# Side-chain edits in a nanobody against a DUF995 protein

The target was a DUF995 domain-containing protein from an Alphaproteobacteria bacterium.

Target sequence: MRLDIGGMTLALALCTAAPGASAQGVLKLAQAASPSESATAQRLVGVAAWNTLVGNSLTGKEDGETLVEYYAPDGTAKSMLGNEISTGKWALVGETICFQYSDQNEMECYKLEVMGNTVTFTDQKGTGTRYEILKGNPKGL

Starting nanobody, numbered sequentially: QVQLVESGGGLVQAEGSLRLSCLVSGDTDNIKFMGWYRQAPGKQREFVARIRTRHGSSYADSVRGRFTISKDNSKKTLYLQMGSLQPEDTAVYYCRLGGDDDYWGQGTQVTVSS

Predicted complex (target, then binder):
């Protein structure tokens, strides 16, 4: 028995004998496969979080369709949902990021949190929506 | 509970105008968009227009330039201003709030006579 399922196990052991000497080496399996250690990116909020998105994009799902948004350094925001593209503007207001599309009177403002490759936009009522960050402008928006 | 009540439908001649209203009541914390859909007799329900909370407004091609969607948060009301109406716009118009939750109104009839 040397199952490891990981090892296994290790349970087997029954027979024996054991201090197989290289016990530490055996456990390399467990430490090497720790995917949680790959989450090394710092938690960023507010302006610092937004600065990681400028010049980059995000993606997610809304109403069953794929959303991609691109945030240009000049303050332009482009949003593609399925095949529909909308153009607006973004601006920082204190610790929040605000958006205004040309066909609307109001700005919508959000608190941001970036952790790893994930960004969360939290609205004024505390409802958060999570997206994944895409490098650059892969959809040519 | 969220409730949606449409009003403003009716009979209008071609090239005329109507404004539909959708009064929203209840807790809308999980709503990501508000919109209008329509269903003509014998047809499937189709998208007309919607407002997304962060992404602006979008329109079906058949109404772009003629219809305008807007909202008034102080009155909790969603509007659809319809201009240059044609007989093909005849349908029951439904208000929808969507997102994590999904709500529909009962509809209001719009009839455009030639």
């Amino acid at each position: 028995m040397r199952l490891d399922i990981g090892g296994m196990t290790l349970a087997l052991a029954l027979c024996t004998a054991a201090p197989g000497a290289s016990a530490q080496g055996v456990l390399k399996l467990a430490q090497a496969a720790s995917p949680s250690e790959s989450a090394t990116a710092q938690r960023l909020v507010g302006v610092a979080a937004w600065n990681t998105l400028v010049g980059n994009s995000l993606t997610g799902k809304e109403d069953g369709e794929t959303l991609v948004e691109y945030y240009a350094p000049d303050g332009t925001a482009k949003s593609m949902l399925g095949n529909e593209i909308s153009t607006g503007k973004w601006a920082l207001v204190g610790e929040t990021i605000c958006f205004q599309y040309s066909d609307q009177n109001e700005m919508e403002c959000y608190k941001l949190e970036v952790m790893g490759n994930t960004v969360t936009f939290t609205d004024q009522k505390g409802t958060g929506t999570r997206y994944e960050i895409l490098k650059g402008n892969p959809k040519g928006l | 509970q969220v409730q949606l009540v449409e009003s403003g439908g009716g009979l209008v001649q071609a090239e005329g105008s109507l404004r539909l209203s959708c009064l929203v009541s209840g807790d809308t914390d999980n709503i990501k968009f508000m919109g209008w859909y329509r269903q003509a007799p014998g047809k499937q329900r189709e998208f007309v227009a919607r407002i997304r909370t962060r992404h602006g407004s979008s329109y079906a091609d058949s109404v772009r330039g003629r219809f305008t969607i807007s909202k008034d948060n102080s009155k909790k009301t969603l509007y659809l201003q319809m201009g240059s109406l044609q007989p093909e716009d005849t349908a029951v118009y439904y208000c929808r709030l969507g997102g994590d939750d999904d709500y529909w109104g009962q509809g209001t009839q719009v009839t455009v006579s030639s």

All structures and binding outcomes here were computed, and none was measured.

## The CDR2 loop

The first trial changed the nanobody's Arg50 to His, in a starting design with no reliable pose from which to read contacts. The edit was predicted to spare affinity. The pose remained uncertain, and the starting design stayed as the template for further edits.

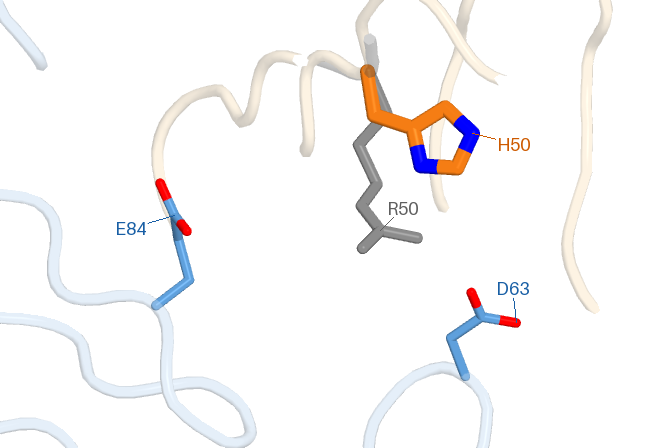
Arg50 to His beside target Asp63 and Glu84, with the old side chain gray, the new one orange and target residues blue. These views use one predicted model apiece and draw its polar contacts as dashes; the discussion ignores those that don't recur across predictions.

The next edit was Ile51 to Leu, whose original contacts were equally unknown. Modeling suggested essentially no change in binding. This conservative swap also left the pose unresolved and was set aside.

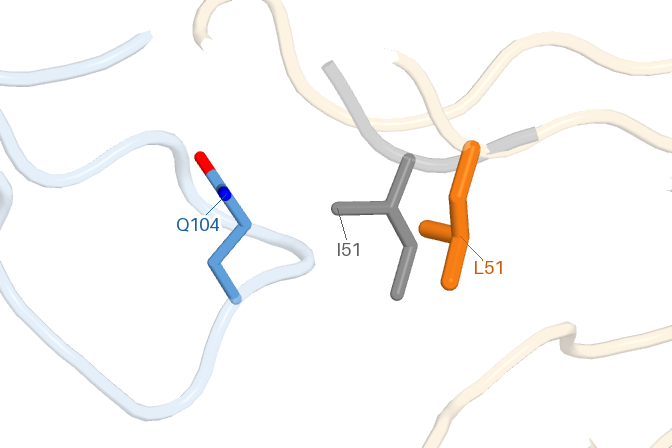
Ile51 to Leu, with target Gln104.

His55, likewise without established partners, was changed to Asn. This seemed to favor complex formation in the model and gave a new template. Asn55 lay against target Glu108, where a compact polar side chain may have fitted more easily than a ring.

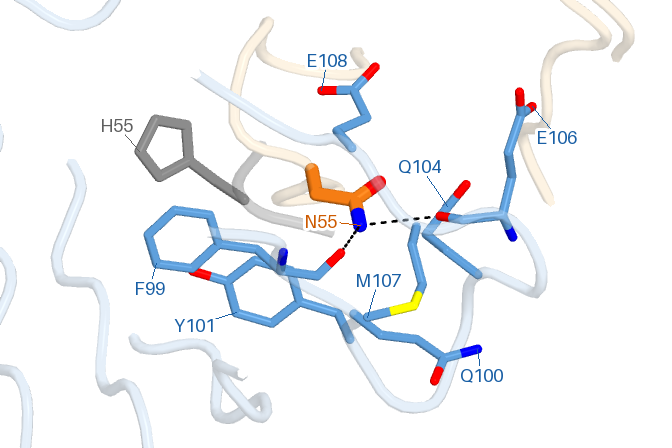
His55 to Asn, with target Phe99, Glu106 and Glu108.

Arg54 to Leu replaced a residue that contacted target Phe99, Tyr110 and Phe121, formed a salt bridge with Glu69 and hydrogen-bonded to Tyr131. Predicted binding was far better, and the edit was kept. Leu54 gave up those polar bonds but retained the aromatic packing and a backbone hydrogen bond to Tyr110, suggesting that this pocket preferred an aliphatic group to a charge. Nanobody Arg50 gained a salt bridge with target Glu62, and Tyr59 replaced Ser58 in bonding to target Glu84.

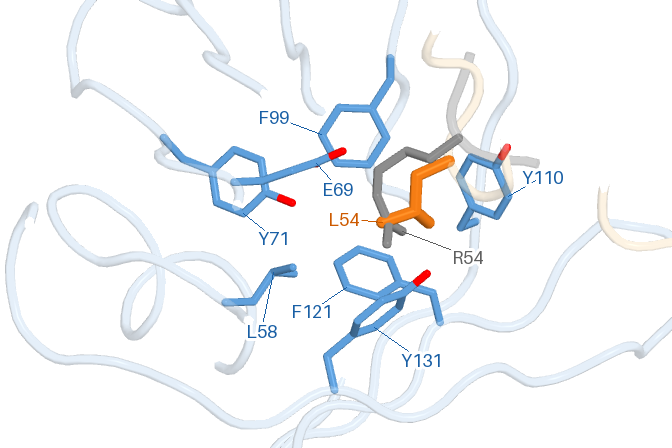
Arg54 to Leu among target Glu69, Phe99, Tyr110, Phe121 and Tyr131.

## Contacts from CDR3 and CDR2

In CDR3, Arg96 to His altered a residue that formed a salt bridge with target Asp63. Modeled engagement waned sharply. His96 held no lasting contact, and nanobody Arg50 and Arg52 lost interactions with target Glu62. Shorter and mostly neutral, histidine probably could not serve this acidic patch.

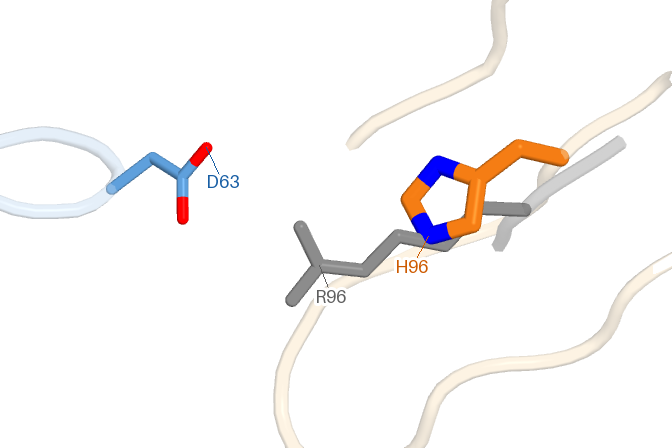
Arg96 to His, with target Asp63.

Ile51 to His was then combined with Leu54 to Asp. Ile51 had only grazed target Asn105, whereas Leu54 occupied the aromatic pocket. The variant was predicted to bind far more loosely than the template and had no dependable pose. Burying a carboxylate near target Glu69 was a plausible cause, although the edits were not separated.

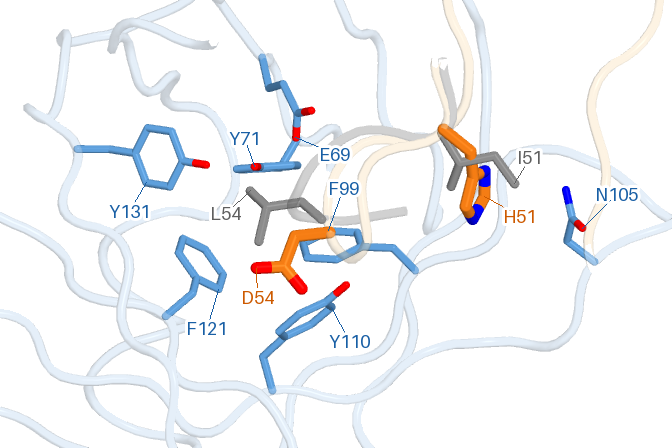
Ile51 to His and Leu54 to Asp overlaid on the template's pose, with target Glu69, Phe99, Asn105 and Tyr110.

Leu54 to Gln changed the same pocket residue alone. The edit severely compromised predicted affinity, and the pose became uncertain. Even a neutral amide appeared too polar for the surrounding rings.

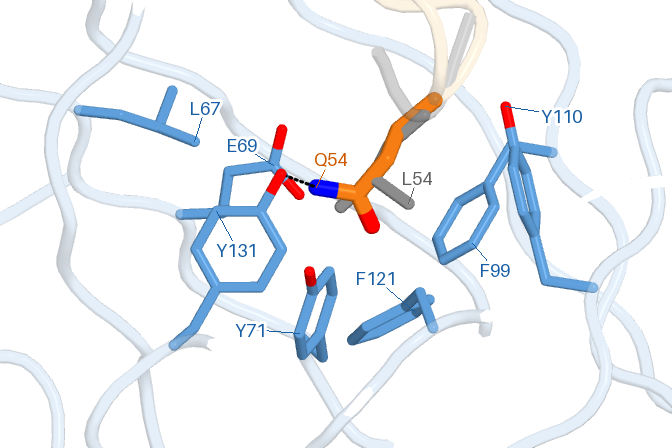
Leu54 to Gln, with target Phe99, Tyr110, Phe121 and Tyr131.

Tyr59, whose backbone hydrogen-bonded to target Glu84, was changed to Ile. Modeling suggested much looser binding, with no credible pose. A backbone bond does not directly require tyrosine, so the contacts left this unexplained; the ring may have supported the local conformation.

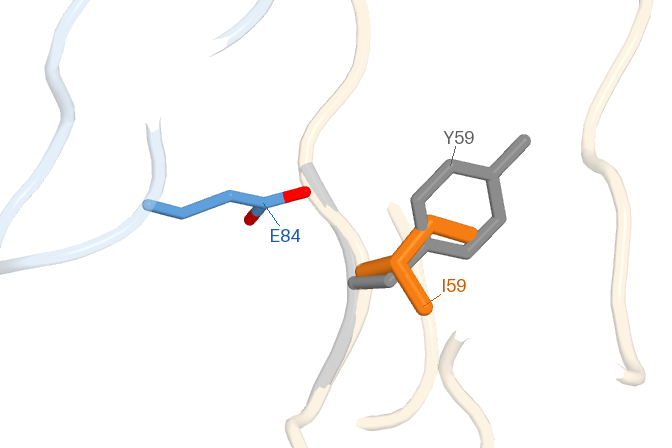
Tyr59 to Ile overlaid on the template's pose, with target Glu84.

Asn55 to Trp replaced an amide that hydrogen-bonded to the backbone of target Phe99 and Glu106 and rested against Glu108. This seemed to strongly disfavor the modeled complex, which could no longer be placed reliably. The bulky indole probably could neither fit nor reproduce those bonds, consistent with the earlier preference for Asn over His.

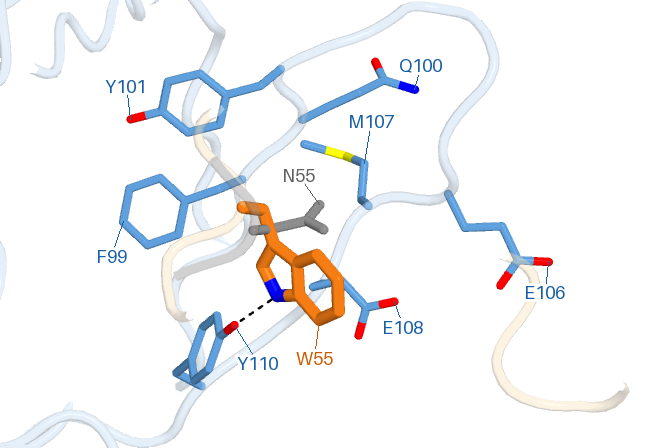
Asn55 to Trp, with target Phe99, Glu106, Glu108 and Tyr110.

## CDR1 and the neighboring loops

Asp29 to Leu in CDR1 came together with Ser57 to Arg in CDR2. Asp29 had made a backbone hydrogen bond to target Thr127, while Ser57 had brushed Glu84 and Ser86. Predicted binding was better, and both edits entered the template. Leu29 kept the bond and added packing against target Gly126, and Arg57 reached Asn105. Nanobody Lys32 gained contact with target Thr129, while Thr28 lost a backbone bond to Lys125. The added packing may have helped, but neither edit could be credited alone.

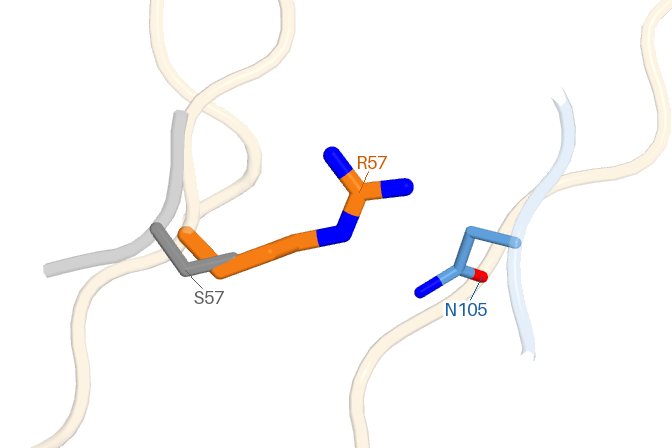
Ser57 to Arg, with target Asn105.

The next trial paired Asn30 to Leu with Leu54 to Tyr. Asn30 had scarcely met target Thr127, and Leu54 still filled the pocket. Computed engagement fell steeply, leaving no trustworthy pose. Tyrosine may have been too large or polar for the pocket, though Leu30 could also have been responsible.

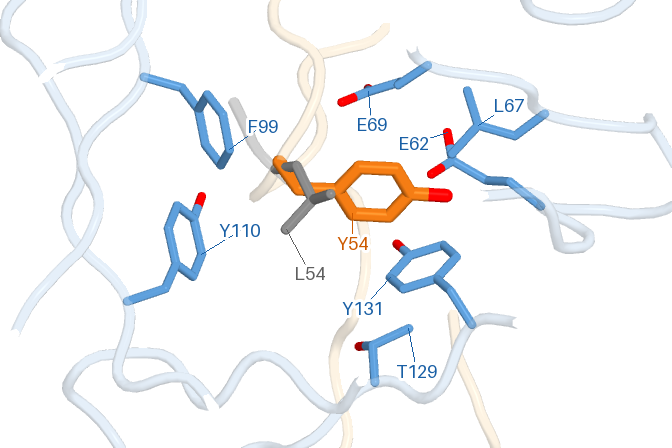
Leu54 to Tyr overlaid on the template's pose, with target Glu69, Phe99, Tyr110 and Tyr131.

Arg50, now forming salt bridges with target Glu62 and Asp63, was changed to Tyr. Predicted binding was far looser, and the pose was unresolved. Loss of the positive charge was the likely reason. His had made no difference here earlier, but that design had no settled interface to disrupt.

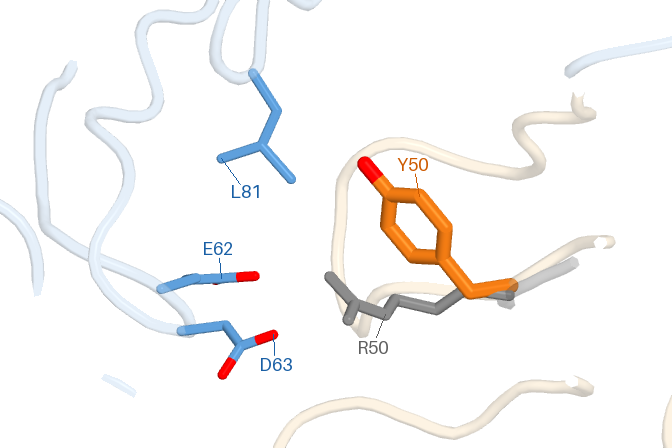
Arg50 to Tyr, with target Glu62, Asp63 and Leu81.

Phe33 to Val and Arg96 to Trp also addressed this patch, where Phe33 lay against target Glu62 and Asp63 and Arg96 paired with Asp63. Together they greatly compromised predicted affinity and gave no convincing pose. Removing the charge at position 96 might have sufficed, as the His variant suggested, so the role of Phe33 remained open.

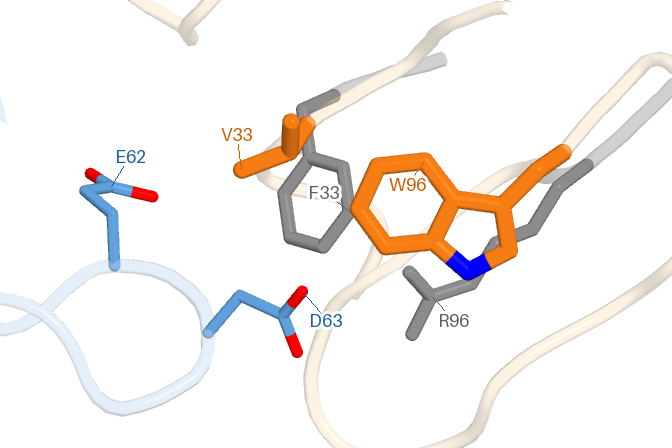
Phe33 to Val and Arg96 to Trp, with target Glu62 and Asp63.

Thr28 to Met was combined with Tyr59 to Gln, replacing residues that contacted target Lys125 and Glu84, respectively. The model suggested much looser binding. Both new residues made only glancing contacts. Nanobody Arg52 gained salt bridges with target Glu62 and Glu69, and Tyr37 bonded to Asp63, but Leu29, Ile31 and Arg50 lost interactions. The result echoed the earlier replacement of Tyr59, without excluding an effect of Met28.

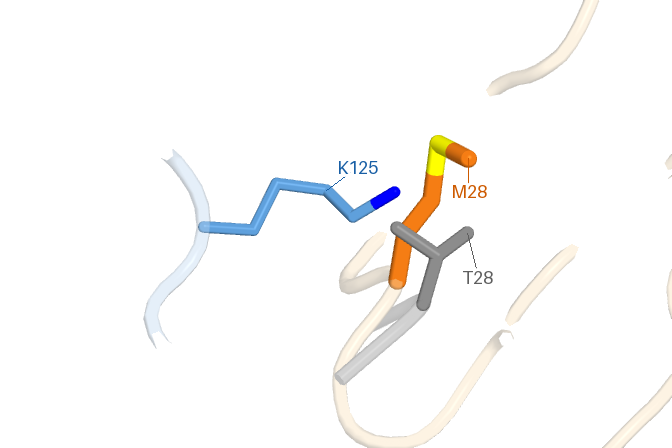
Thr28 to Met, with target Lys125.

Asn30, still only skimming target Thr127, was changed to Gly. This appeared to favor the modeled complex and became the template. Gly30 took over the backbone bond to Thr127 from Leu29, perhaps because glycine allowed a backbone shape that larger residues resisted. Nanobody Arg52 gained bonds to the backbone of target Ser79 and Glu84 while leaving Glu62, and Asn55 lost a backbone bond to Tyr110.

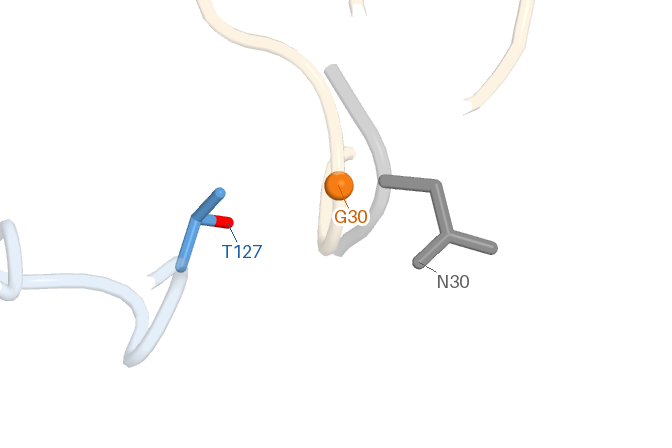
Asn30 to Gly, with target Thr127.

Arg57, whose backbone now bonded to target Ser86, was changed to Lys. Predicted binding was far worse. Lys57 formed a salt bridge with target Asp103, but nanobody Arg50 lost its bridge to Glu62, and Arg52 lost its backbone partner Ser79 while pairing with Glu69. The new ion pair may have pulled CDR2 out of position, so conserving charge was not enough.

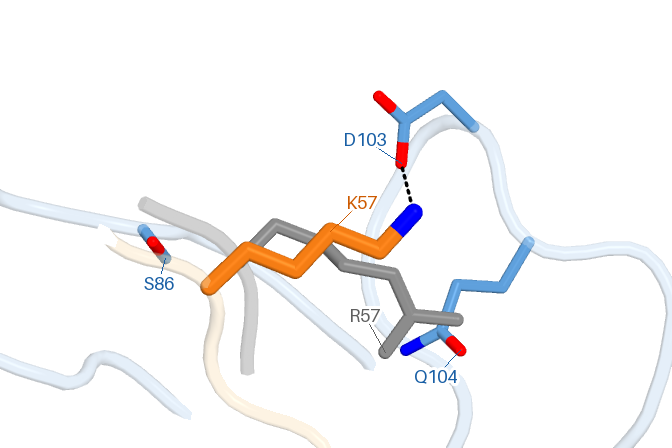
Arg57 to Lys, with target Ser86, Asp103 and Gln104.

## The interface as a whole

The best design carried Asp29 to Leu, Asn30 to Gly, Arg54 to Leu, His55 to Asn and Ser57 to Arg. It was predicted to bind far better than the starting nanobody, through a confidently modeled interface.

Final sequence: QVQLVESGGGLVQAEGSLRLSCLVSGDTLGIKFMGWYRQAPGKQREFVARIRTLNGRSYADSVRGRFTISKDNSKKTLYLQMGSLQPEDTAVYYCRLGGDDDYWGQGTQVTVSS

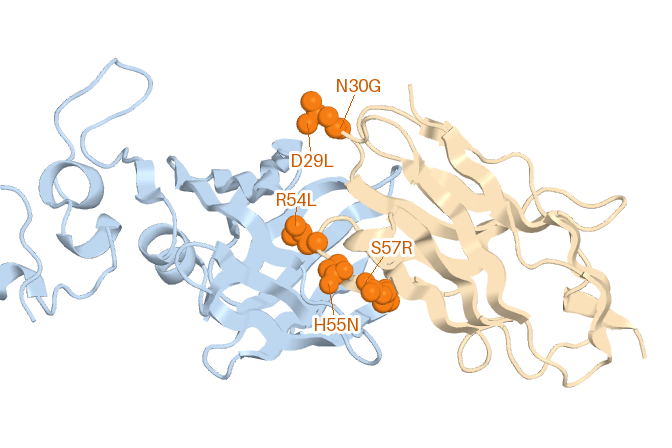
The final complex, with the target pale blue, the nanobody pale orange and the changed side chains as orange spheres.

The predictions favored a medium-sized aliphatic side chain, Leu, at nanobody position 54, within the pocket of target Phe99, Tyr110, Phe121 and Tyr131. Beside it, they favored a small amide at 55 that could bond to the target backbone. Arginines at 50 and 96 matched the acidic patch at target Glu62 and Asp63. Along the target's Lys125 to Thr129 stretch, Gly30 suited backbone hydrogen bonding, while Leu29 was supported only jointly with Arg57. Arg57 and Tyr59 held target Ser86 and Glu84 through their backbones, yet their side chains also appeared to matter.

The predictions disfavored charged or polar residues at 54, rings at 55, loss of either arginine facing the acidic patch, Lys at 57 and replacement of Tyr59. They also warned against adding a salt bridge at the expense of established contacts elsewhere.